# Fitting a nanobody to a bacterial dehydratase

The starting design is a 122-residue nanobody (VHH) modelled against 3-hydroxyacyl-ACP dehydratase from Bacteroidota. The target sequence may cover just one domain of that protein.

Target: MLLNDLYTIDKIIPRDTGNTILVEIRLNPDHDIFKGHFPGDPVLPGVCIIQILKEIVSRQMRMDLLIDKIISARFLSIIDPGADTVINFDLELESGTKDTHILCNASIYSGTKVFCRYKGTFKLLQK

Starting design: QVQLQESGGGLVQAGGSLRLSCAVSGSKVSYYFMDWYRQAPGKQRELVASLNFIGITRYADSVKGRFTITRDNAKNTVYLQMNSLKPEDTAVYYCHASKPPEDRPDILLSYWGQGTQVTVSS

Modelled complex:
Amino acid sequence: MLLNDLYTIDKIIPRDTGNTILVEIRLNPDHDIFKGHFPGDPVLPGVCIIQILKEIVSRQMRMDLLIDKIISARFLSIIDPGADTVINFDLELESGTKDTHILCNASIYSGTKVFCRYKGTFKLLQK
Amino acid sequence: QVQLQESGGGLVQAGGSLRLSCAVSGSKVSYYFMDWYRQAPGKQRELVASLNFIGITRYADSVKGRFTITRDNAKNTVYLQMNSLKPEDTAVYYCHASKPPEDRPDILLSYWGQGTQVTVSS
Repeated sequence: MLLNDLYTIDKIIPRDTGNTILVEIRLNPDHDIFKGHFPGDPVLPGVCIIQILKEIVSRQMRMDLLIDKIISARFLSIIDPGADTVINFDLELESGTKDTHILCNASIYSGTKVFCRYKGTFKLLQK
Repeated sequence: QVQLQESGGGLVQAGGSLRLSCAVSGSKVSYYFMDWYRQAPGKQRELVASLNFIGITRYADSVKGRFTITRDNAKNTVYLQMNSLKPEDTAVYYCHASKPPEDRPDILLSYWGQGTQVTVSS
């Protein structure tokens, strides 16, 4: 769980379309992960972007989710946690097969700087 | 100010059907996690059905296959269709809406209706 450790959620704004939501996060630039990735040159790892996305979607759907498929993940710019501390996750969510899957399209950006465009599915964790 | 008003409760014979309605005022129903709860005499309030803002539903095991939650955004209303009713479904049924505020994602706004009685005779 990276929430309240690597990042916090500042805002959650539902869009008028009903299946889209804007989530604003704040990175912790002093987090130990940036000492290892990379010393003197902190960069948020791409796998952390996907993990943050899963945590946001899980929270908003009130579902325990696993990554099912990554259909597309385009990493367009490096995230420097000191310079790019506040990041927007702009999400479009759709119910997949049998209410156990969620299709997610996401843009991750700050201002006009786009860090990532993502398309994939999450699936309900089987208990 | 958000208000929820349930209707459609009543007395019904076992095996019968009822449809409950929850009219929402003061906000759009599509912004909320919408739930139905029930409370039988002497028991704790229990979740019956839930519907999230993209239309995914969840049900208590005791009502799966018999109850259906739906939403009509144009009427700003949530429904609970209850089929194959049993005496153990007898309870006060409550509509519930929840979401975090936009700028306080650490808390949960929560609104309850006043409830509607459902009584299932054997």

Numbering runs sequentially along each chain and follows no antibody scheme. Every structure and every shift in binding described here comes from computation, with nothing measured at the bench.

The binder's CDR3 loop lies along the target strand from Ile9 to Pro14, where binder Glu102 pairs backbones with target Ile12 and binder Pro100 and Pro105 rest alongside. In CDR2, Ile54 and Ile56 cover a patch around target Met61, Met63, Leu93 and Ile102. Binder Phe33, in CDR1, lies against target Met61 and Arg62, and binder Ser98 hydrogen-bonds to that arginine. Each step makes its changes in the binder, starting from the best design so far.

## The CDR2 tip and the neighboring loops

Step 1 combines p.Ile56Lys, p.Glu102Phe and p.Leu108Tyr. Ile56 sits against target Met63, Ser95, Asp99 and Ile102, Glu102 pairs with target Ile12 and touches Ile13, and Leu108 grazes target Arg62. Taken together, the changes appear to strongly disfavor predicted binding, and the starting design stays. The variant cannot be placed reliably on the target. A charge in the largely nonpolar site of Ile56 is a plausible cause, though the other changes may contribute.

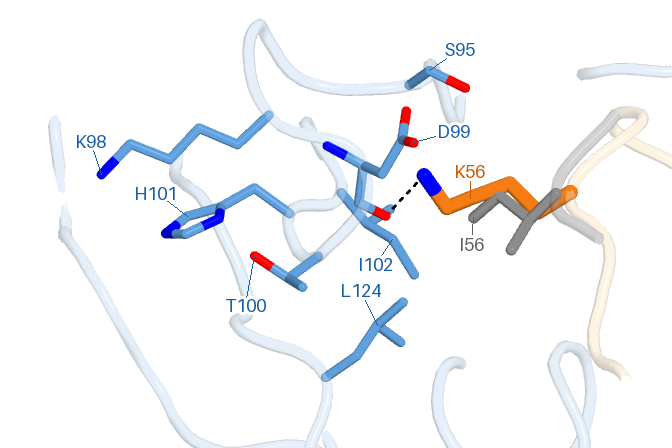
The p.Ile56Lys site near target Ser95, Asp99 and Ile102, with the old side chain gray, the new one orange and target residues blue. In every panel, a dashed line is a polar contact in that particular model; some don't hold up in repeat predictions, and the text doesn't count them.

Step 2 makes p.Phe53Pro, removing a ring that leans on Gln60 and Met61 at the end of a target helix. The change appears highly beneficial to predicted binding and is carried forward. Pro53 only brushes target Gly18, while binder Ile54 now reaches target Ile102. The smaller, more rigid residue may let the CDR2 tip settle into its patch, which would be worth more than the contacts of the ring.

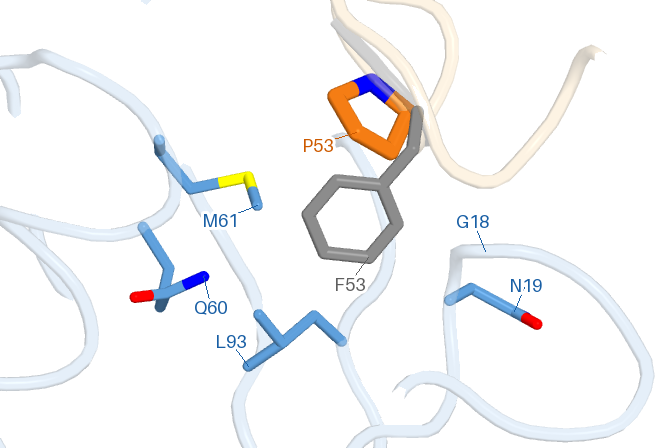
The p.Phe53Pro site with target Gly18, Gln60 and Met61.

Step 3 joins p.Ser30Arg, p.Tyr31Asn and p.Ile56Leu. Ser30 skims target Thr17 and Gly18, Tyr31 covers target Pro14, Arg15 and Gly18, and Ile56 occupies its site by target Met63 and Ile102. In terms of binding the target, this set is predicted to make the binder far inferior to the best design so far, and it is dropped. No dependable arrangement of the complex emerges, so there are no new contacts to say whether CDR1 or CDR2 is responsible.

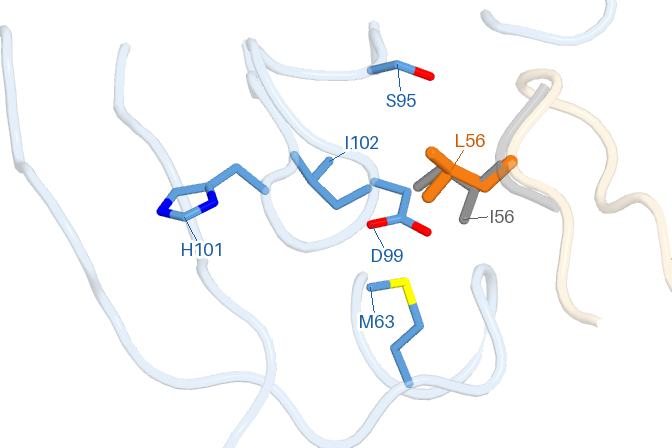
The p.Ile56Leu site among target Met63, Ser95, Asp99 and Ile102.

## Around target Arg59, Met61 and Arg62

Step 4 makes p.Lys99Arg, at a lysine in faint contact with target Arg62. Taken on its own, the change appears neutral for predicted binding and is not kept. Arg99 rests on target Pro14, but the charge is the same and the new contact seems to add little.

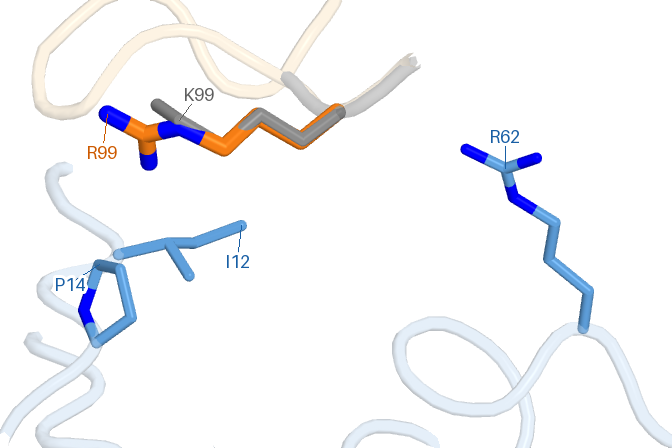
The p.Lys99Arg site with target Ile12, Pro14 and Arg62.

Step 5 combines p.Ile54Val, p.Pro105Leu and p.Leu108Gln. Ile54 touches target Asn19, Met61, Leu93, Glu94, Ser95 and Ile102. Pro105 lies on target Ile9, Asp10 and Ile12, with its backbone hydrogen-bonded to target Arg59, and Leu108 grazes target Arg62. The combination appears severely detrimental to predicted binding and is discarded.

Val54 keeps only target Asn19, Met61 and Leu93, Leu105 makes no lasting contact, and Gln108 stays marginal. Binder Pro53 gains target Met61, but binder Ile56, Thr57 and Glu102 each lose an interaction. Both CDR2 and CDR3 seem to loosen, and their shares of the cost cannot be separated.

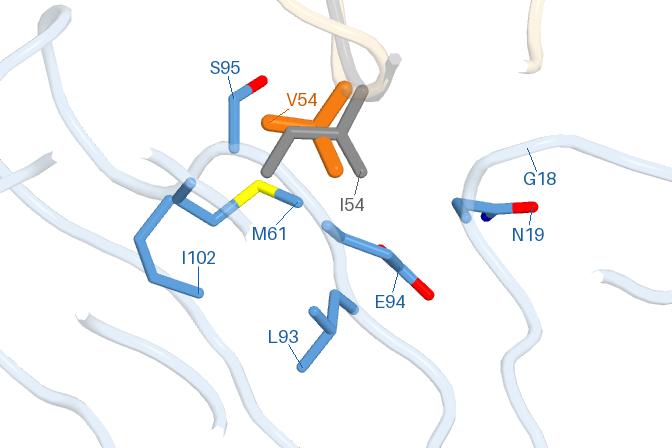
The p.Ile54Val site among target Asn19, Met61, Leu93, Glu94, Ser95 and Ile102.

Step 6 makes p.Arg58Lys, where the arginine just reaches target Arg62 and Met63. For binding the target, the change is expected to leave the binder on par with the best design so far, which stands. Lys58 has no consistent partner, suggesting that the arginine's light touch matters little.

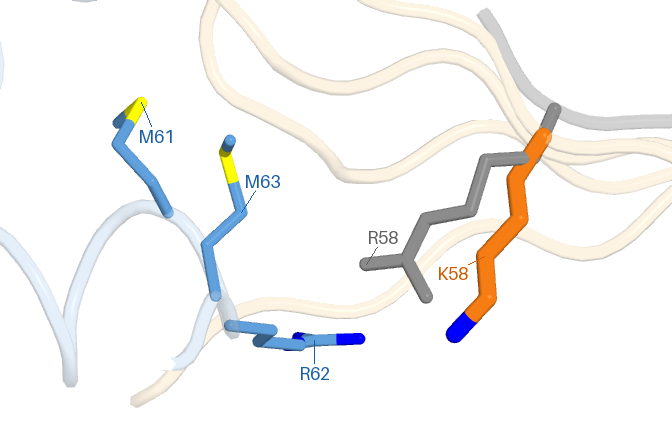
The p.Arg58Lys site beside target Met61, Arg62 and Met63.

Step 7 makes p.Asp106Asn, removing the charge from a residue that brushes target Arg59. By itself, the change appears binding-neutral in the prediction and is not adopted. Asn106 brushes the same arginine, so the negative charge seems to contribute little in this design.

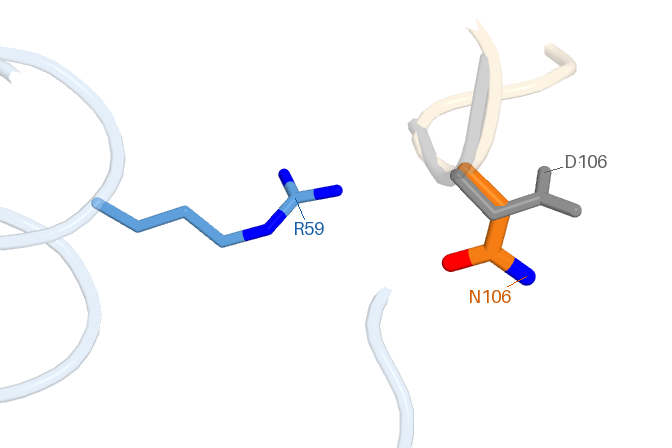
The p.Asp106Asn site next to target Arg59.

## The CDR3 loop and the CDR2 patch

Step 8 brings together p.Lys99Arg, p.Pro101Asp and p.Arg104Glu. Lys99 lightly touches target Arg62, while Pro101 and Arg104 have no regular contact with the target. The set appears beneficial to predicted binding, and all three changes are carried forward.

Arg99 lies on target Pro14, and Asp101 and Glu104 still lack stable partners. Nearby, binder Glu102 gains target Pro14, binder Pro105 gains target Lys11, and binder Asp106 forms a salt bridge with target Arg59. A more acidic loop may suit a surface bearing lysine and arginine, or losing the proline may let the loop adjust. This step alone cannot credit any one change.

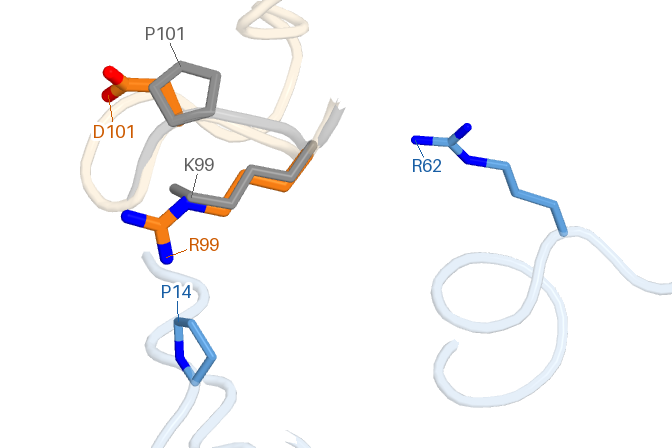
The p.Lys99Arg and p.Pro101Asp sites with target Pro14 and Arg62.

Step 9 combines p.Asn52Trp, p.Ile54Asp and p.Pro105Tyr. Asn52 skims target Met61, Ile54 fills the patch around target Leu93 and Ile102, and Pro105 lies along target Ile9 to Ile12 and bonds to target Arg59. In terms of predicted binding, the changes make the binder far inferior to the best design so far, and they are dropped. The complex has no trustworthy modelled geometry. A carboxylate in a nonpolar patch and bulky rings in place of small residues are all plausible causes.

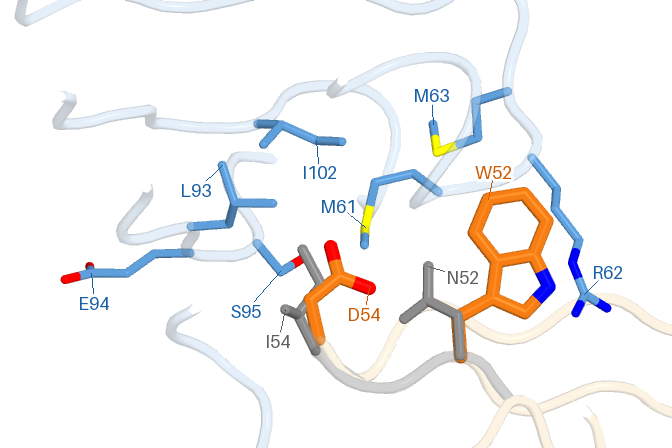
The p.Ile54Asp and p.Asn52Trp sites, laid onto the earlier design's pose, near target Met61, Met63, Leu93 and Ile102.

Step 10 makes only p.Pro105Gly, removing the ring that rests on target Ile9, Asp10, Lys11 and Ile12. Taken on its own, the change appears to strongly disfavor predicted binding, so the proline stays. Gly105 keeps the backbone hydrogen bond to target Arg59 but none of the packing. Binder Glu102 also loses target Ile13 and Pro14, and binder Ile54 loses target Ser95. Proline probably supplies both a compact nonpolar surface and a stiff backbone, which also fits the variants carrying leucine or tyrosine here.

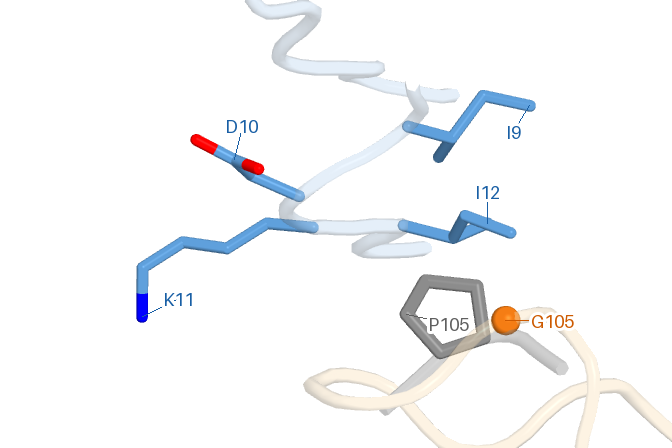
The p.Pro105Gly site along target Ile9, Asp10, Lys11 and Ile12.

Step 11 makes p.Glu104Arg, restoring the original residue at a position with no lasting target contact. The change appears inconsequential for predicted binding, and Glu104 remains. Arg104 finds no partner either, and the salt bridge from binder Asp106 to target Arg59 disappears. Neither that bridge nor the acid at position 104 seems essential.

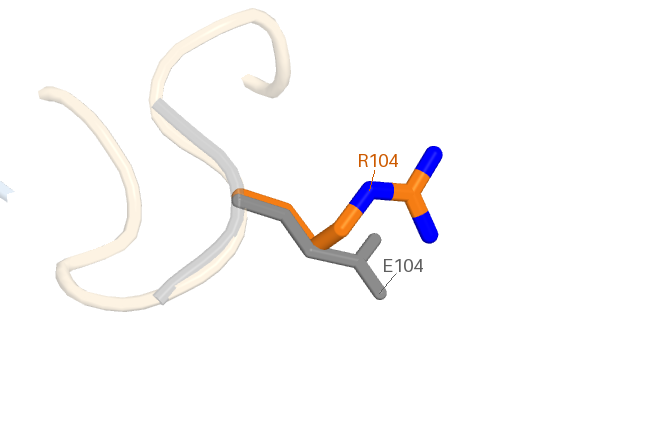
The p.Glu104Arg site, with no target residue near enough to draw.

## CDR1 and the target loop after Pro14

Step 12 makes p.Ser30Met. In the best design so far, Ser30 touches target Thr17 and hydrogen-bonds to its backbone. As a partner for the target, the variant is predicted to be inferior to that design and is set aside. Met30 spreads over target Asp16, Thr17 and Gly18 without the hydrogen bond, and binder Lys28 and Tyr31 gain polar interactions with target Asp16. However, binder Tyr31, Arg99 and Glu102 lose target Gly18, Pro14 and Ile13, respectively. The longer side chain may buy local contact by shifting the rest of the interface.

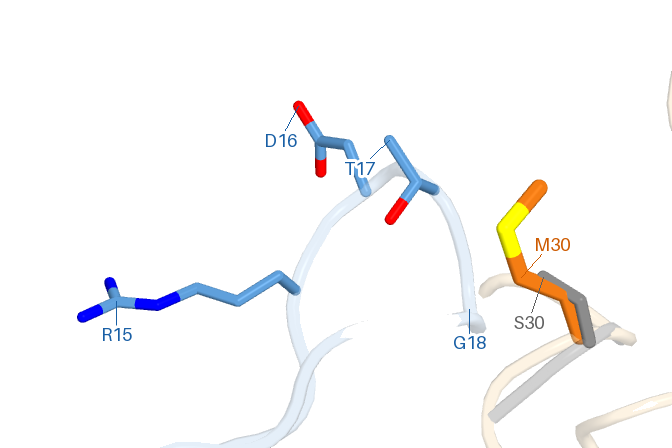
The p.Ser30Met site by target Arg15, Asp16, Thr17 and Gly18.

Step 13 joins p.Phe33Trp, p.Thr57Lys and p.Arg99Trp. Phe33 lies against target Met61 and Arg62, Thr57 grazes target Asp99, and binder Arg99 rests on target Pro14. Taken as a group, the changes appear to heavily disfavor predicted binding and are not kept.

Trp33 keeps target Arg62 and hydrogen-bonds to the backbone of target Gln60, but leaves Met61. Lys57 makes a backbone hydrogen bond to target Asp99, and Trp99 touches target Pro14 and Ile21. Among other shifts, binder Asp103 gains a salt bridge with target Lys11, while binder Ser30 and Tyr31 lose target Thr17 and Gly18, respectively. The larger rings may displace CDR1, but this mix of gains and losses does not explain so large a drop.

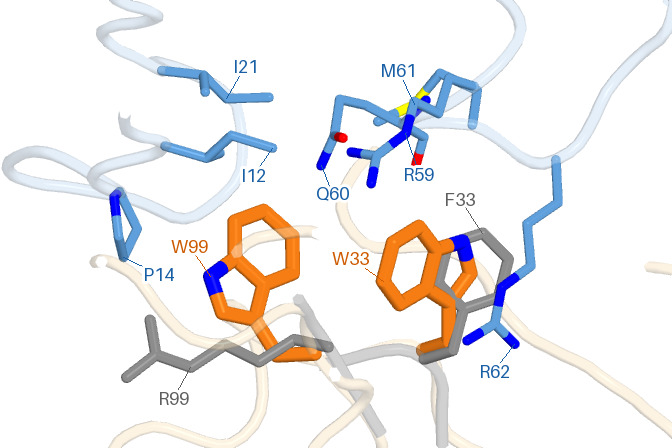
The p.Phe33Trp and p.Arg99Trp sites with target Pro14, Ile21, Gln60, Met61 and Arg62.

Step 14 makes p.Tyr31Ala, at the ring covering target Pro14, Arg15 and Gly18. The change appears detrimental to predicted binding, so the tyrosine stays. Ala31 reaches only target Pro14. A methyl group is probably too small to span the place where the target strand turns into a loop.

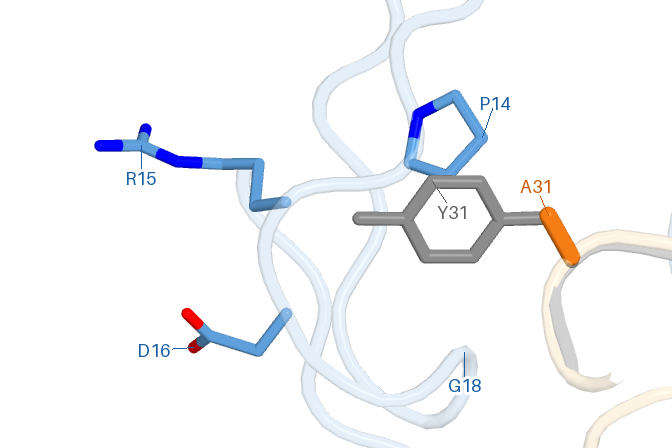
The p.Tyr31Ala site with target Pro14, Arg15, Asp16 and Gly18.

## Target Arg62 and the surfaces on either side

Step 15 combines p.Arg58Lys, p.Arg99Lys and p.Glu104Arg. Arg58 skims target Met63 and Leu124, Arg99 lies on target Pro14, and Glu104 has no regular partner. In terms of binding the target, the set is predicted to put the binder on par with the best design so far, which is retained. Lys58 and Lys99 only brush target Arg62, and binder Asp106 again loses its salt bridge. Of the step 8 changes, only Asp101 survives in this variant, pointing indirectly to p.Pro101Asp as the useful one, although no direct contact accounts for it.

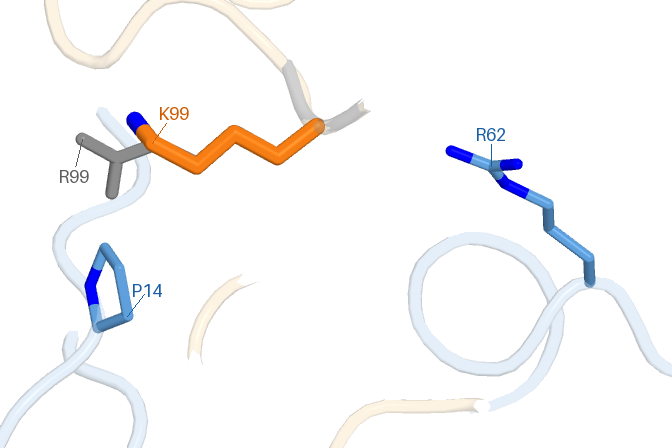
The p.Arg99Lys site with target Pro14 and Arg62.

Step 16 brings together p.Lys28Pro, p.Ile56Phe and p.Ser98Asp. Lys28 hydrogen-bonds to the backbone of target Asp16, Ile56 sits against target Met63, Ser95, Asp99 and Ile102, and Ser98 hydrogen-bonds to target Arg62. The combination appears harmful to predicted binding and is dropped. Pro28 loses touch with the target, Phe56 keeps the same neighbors, and Asp98 forms a salt bridge with target Arg62. Binder Ser30 stops packing against target Thr17, and binder Ile54 loses target Glu94 and Ser95. Disturbance of CDR1 or crowding in CDR2 may outweigh whatever the new bridge offers.

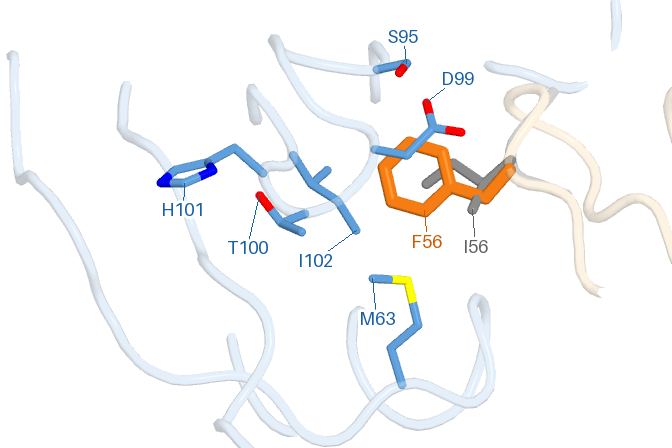
The p.Ile56Phe site among target Met63, Ser95, Asp99 and Ile102.

Step 17 combines p.Gly55Asp, p.Glu102Tyr and p.Leu108Tyr. Gly55 just reaches target Asp99, Glu102 pairs with target Ile12 and lies along Ile12 to Pro14, and Leu108 grazes target Arg62. Taken together, the changes appear to strongly disfavor predicted binding and are discarded. Asp55 stays close to target Asp99, and Tyr108 skims target Arg59 and Arg62. Tyr102 keeps the backbone pairing but packs only against target Pro14, which binder Arg99 loses. Repulsion between the aspartates or a poorer fit along the strand could be responsible.

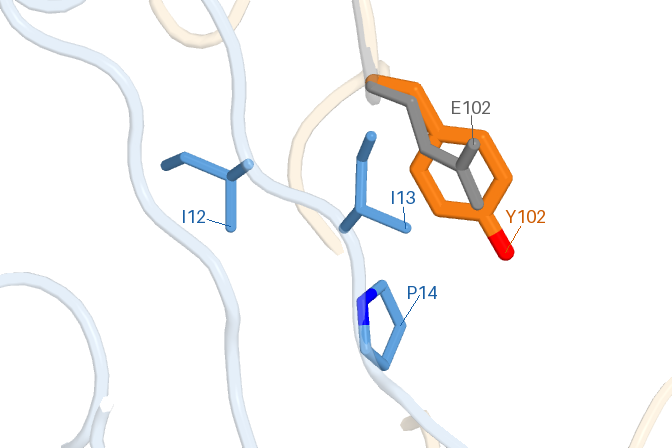
The p.Glu102Tyr site along target Ile12, Ile13 and Pro14.

## The whole interface

The best design overall comes from step 8 and carries p.Phe53Pro, p.Lys99Arg, p.Pro101Asp and p.Arg104Glu. Its predicted binding is far better than that of the starting design, and its interface is modelled with confidence.

Final design: QVQLQESGGGLVQAGGSLRLSCAVSGSKVSYYFMDWYRQAPGKQRELVASLNPIGITRYADSVKGRFTITRDNAKNTVYLQMNSLKPEDTAVYYCHASRPDEDEPDILLSYWGQGTQVTVSS

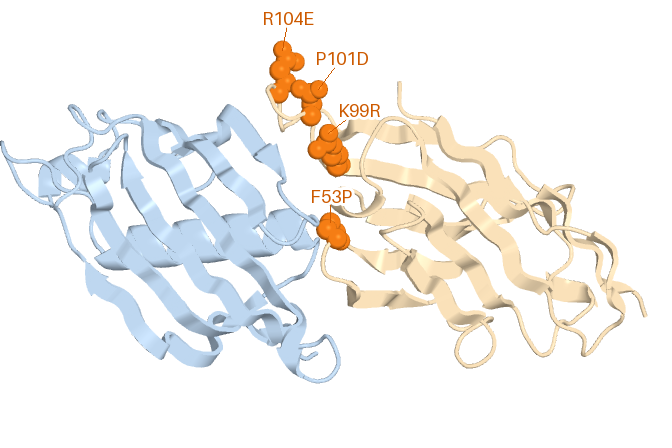
The final complex, with the target pale blue, the binder pale orange and side chains that differ from the start as orange spheres.

Along the target strand from Ile9 to Pro14, the predictions favor proline at binder position 105, supported by Pro100 and the backbone pairing of Glu102. In CDR1, they prefer tyrosine to alanine at 31, and a small, hydrogen-bonding serine to methionine at 30. In CDR2, they strongly prefer proline to phenylalanine at 53.

Evidence from combined changes is less direct. It favors isoleucines at binder positions 54 and 56 for the target's nonpolar patch, Phe33 and Ser98 beside target Arg62, and aspartate at binder position 101. Binder positions 58 and 99 accept lysine or arginine, 104 accepts either charge, and 106 tolerates asparagine where tested.

The predictions argue against removing the binder's Pro105 or Tyr31 ring and, more tentatively, against charges at positions 54 to 56 or bulkier aromatics at sites that are already filled. They favor keeping all three loops seated together, since a new salt bridge or extra local contact often accompanies weaker predicted binding when packing elsewhere is lost.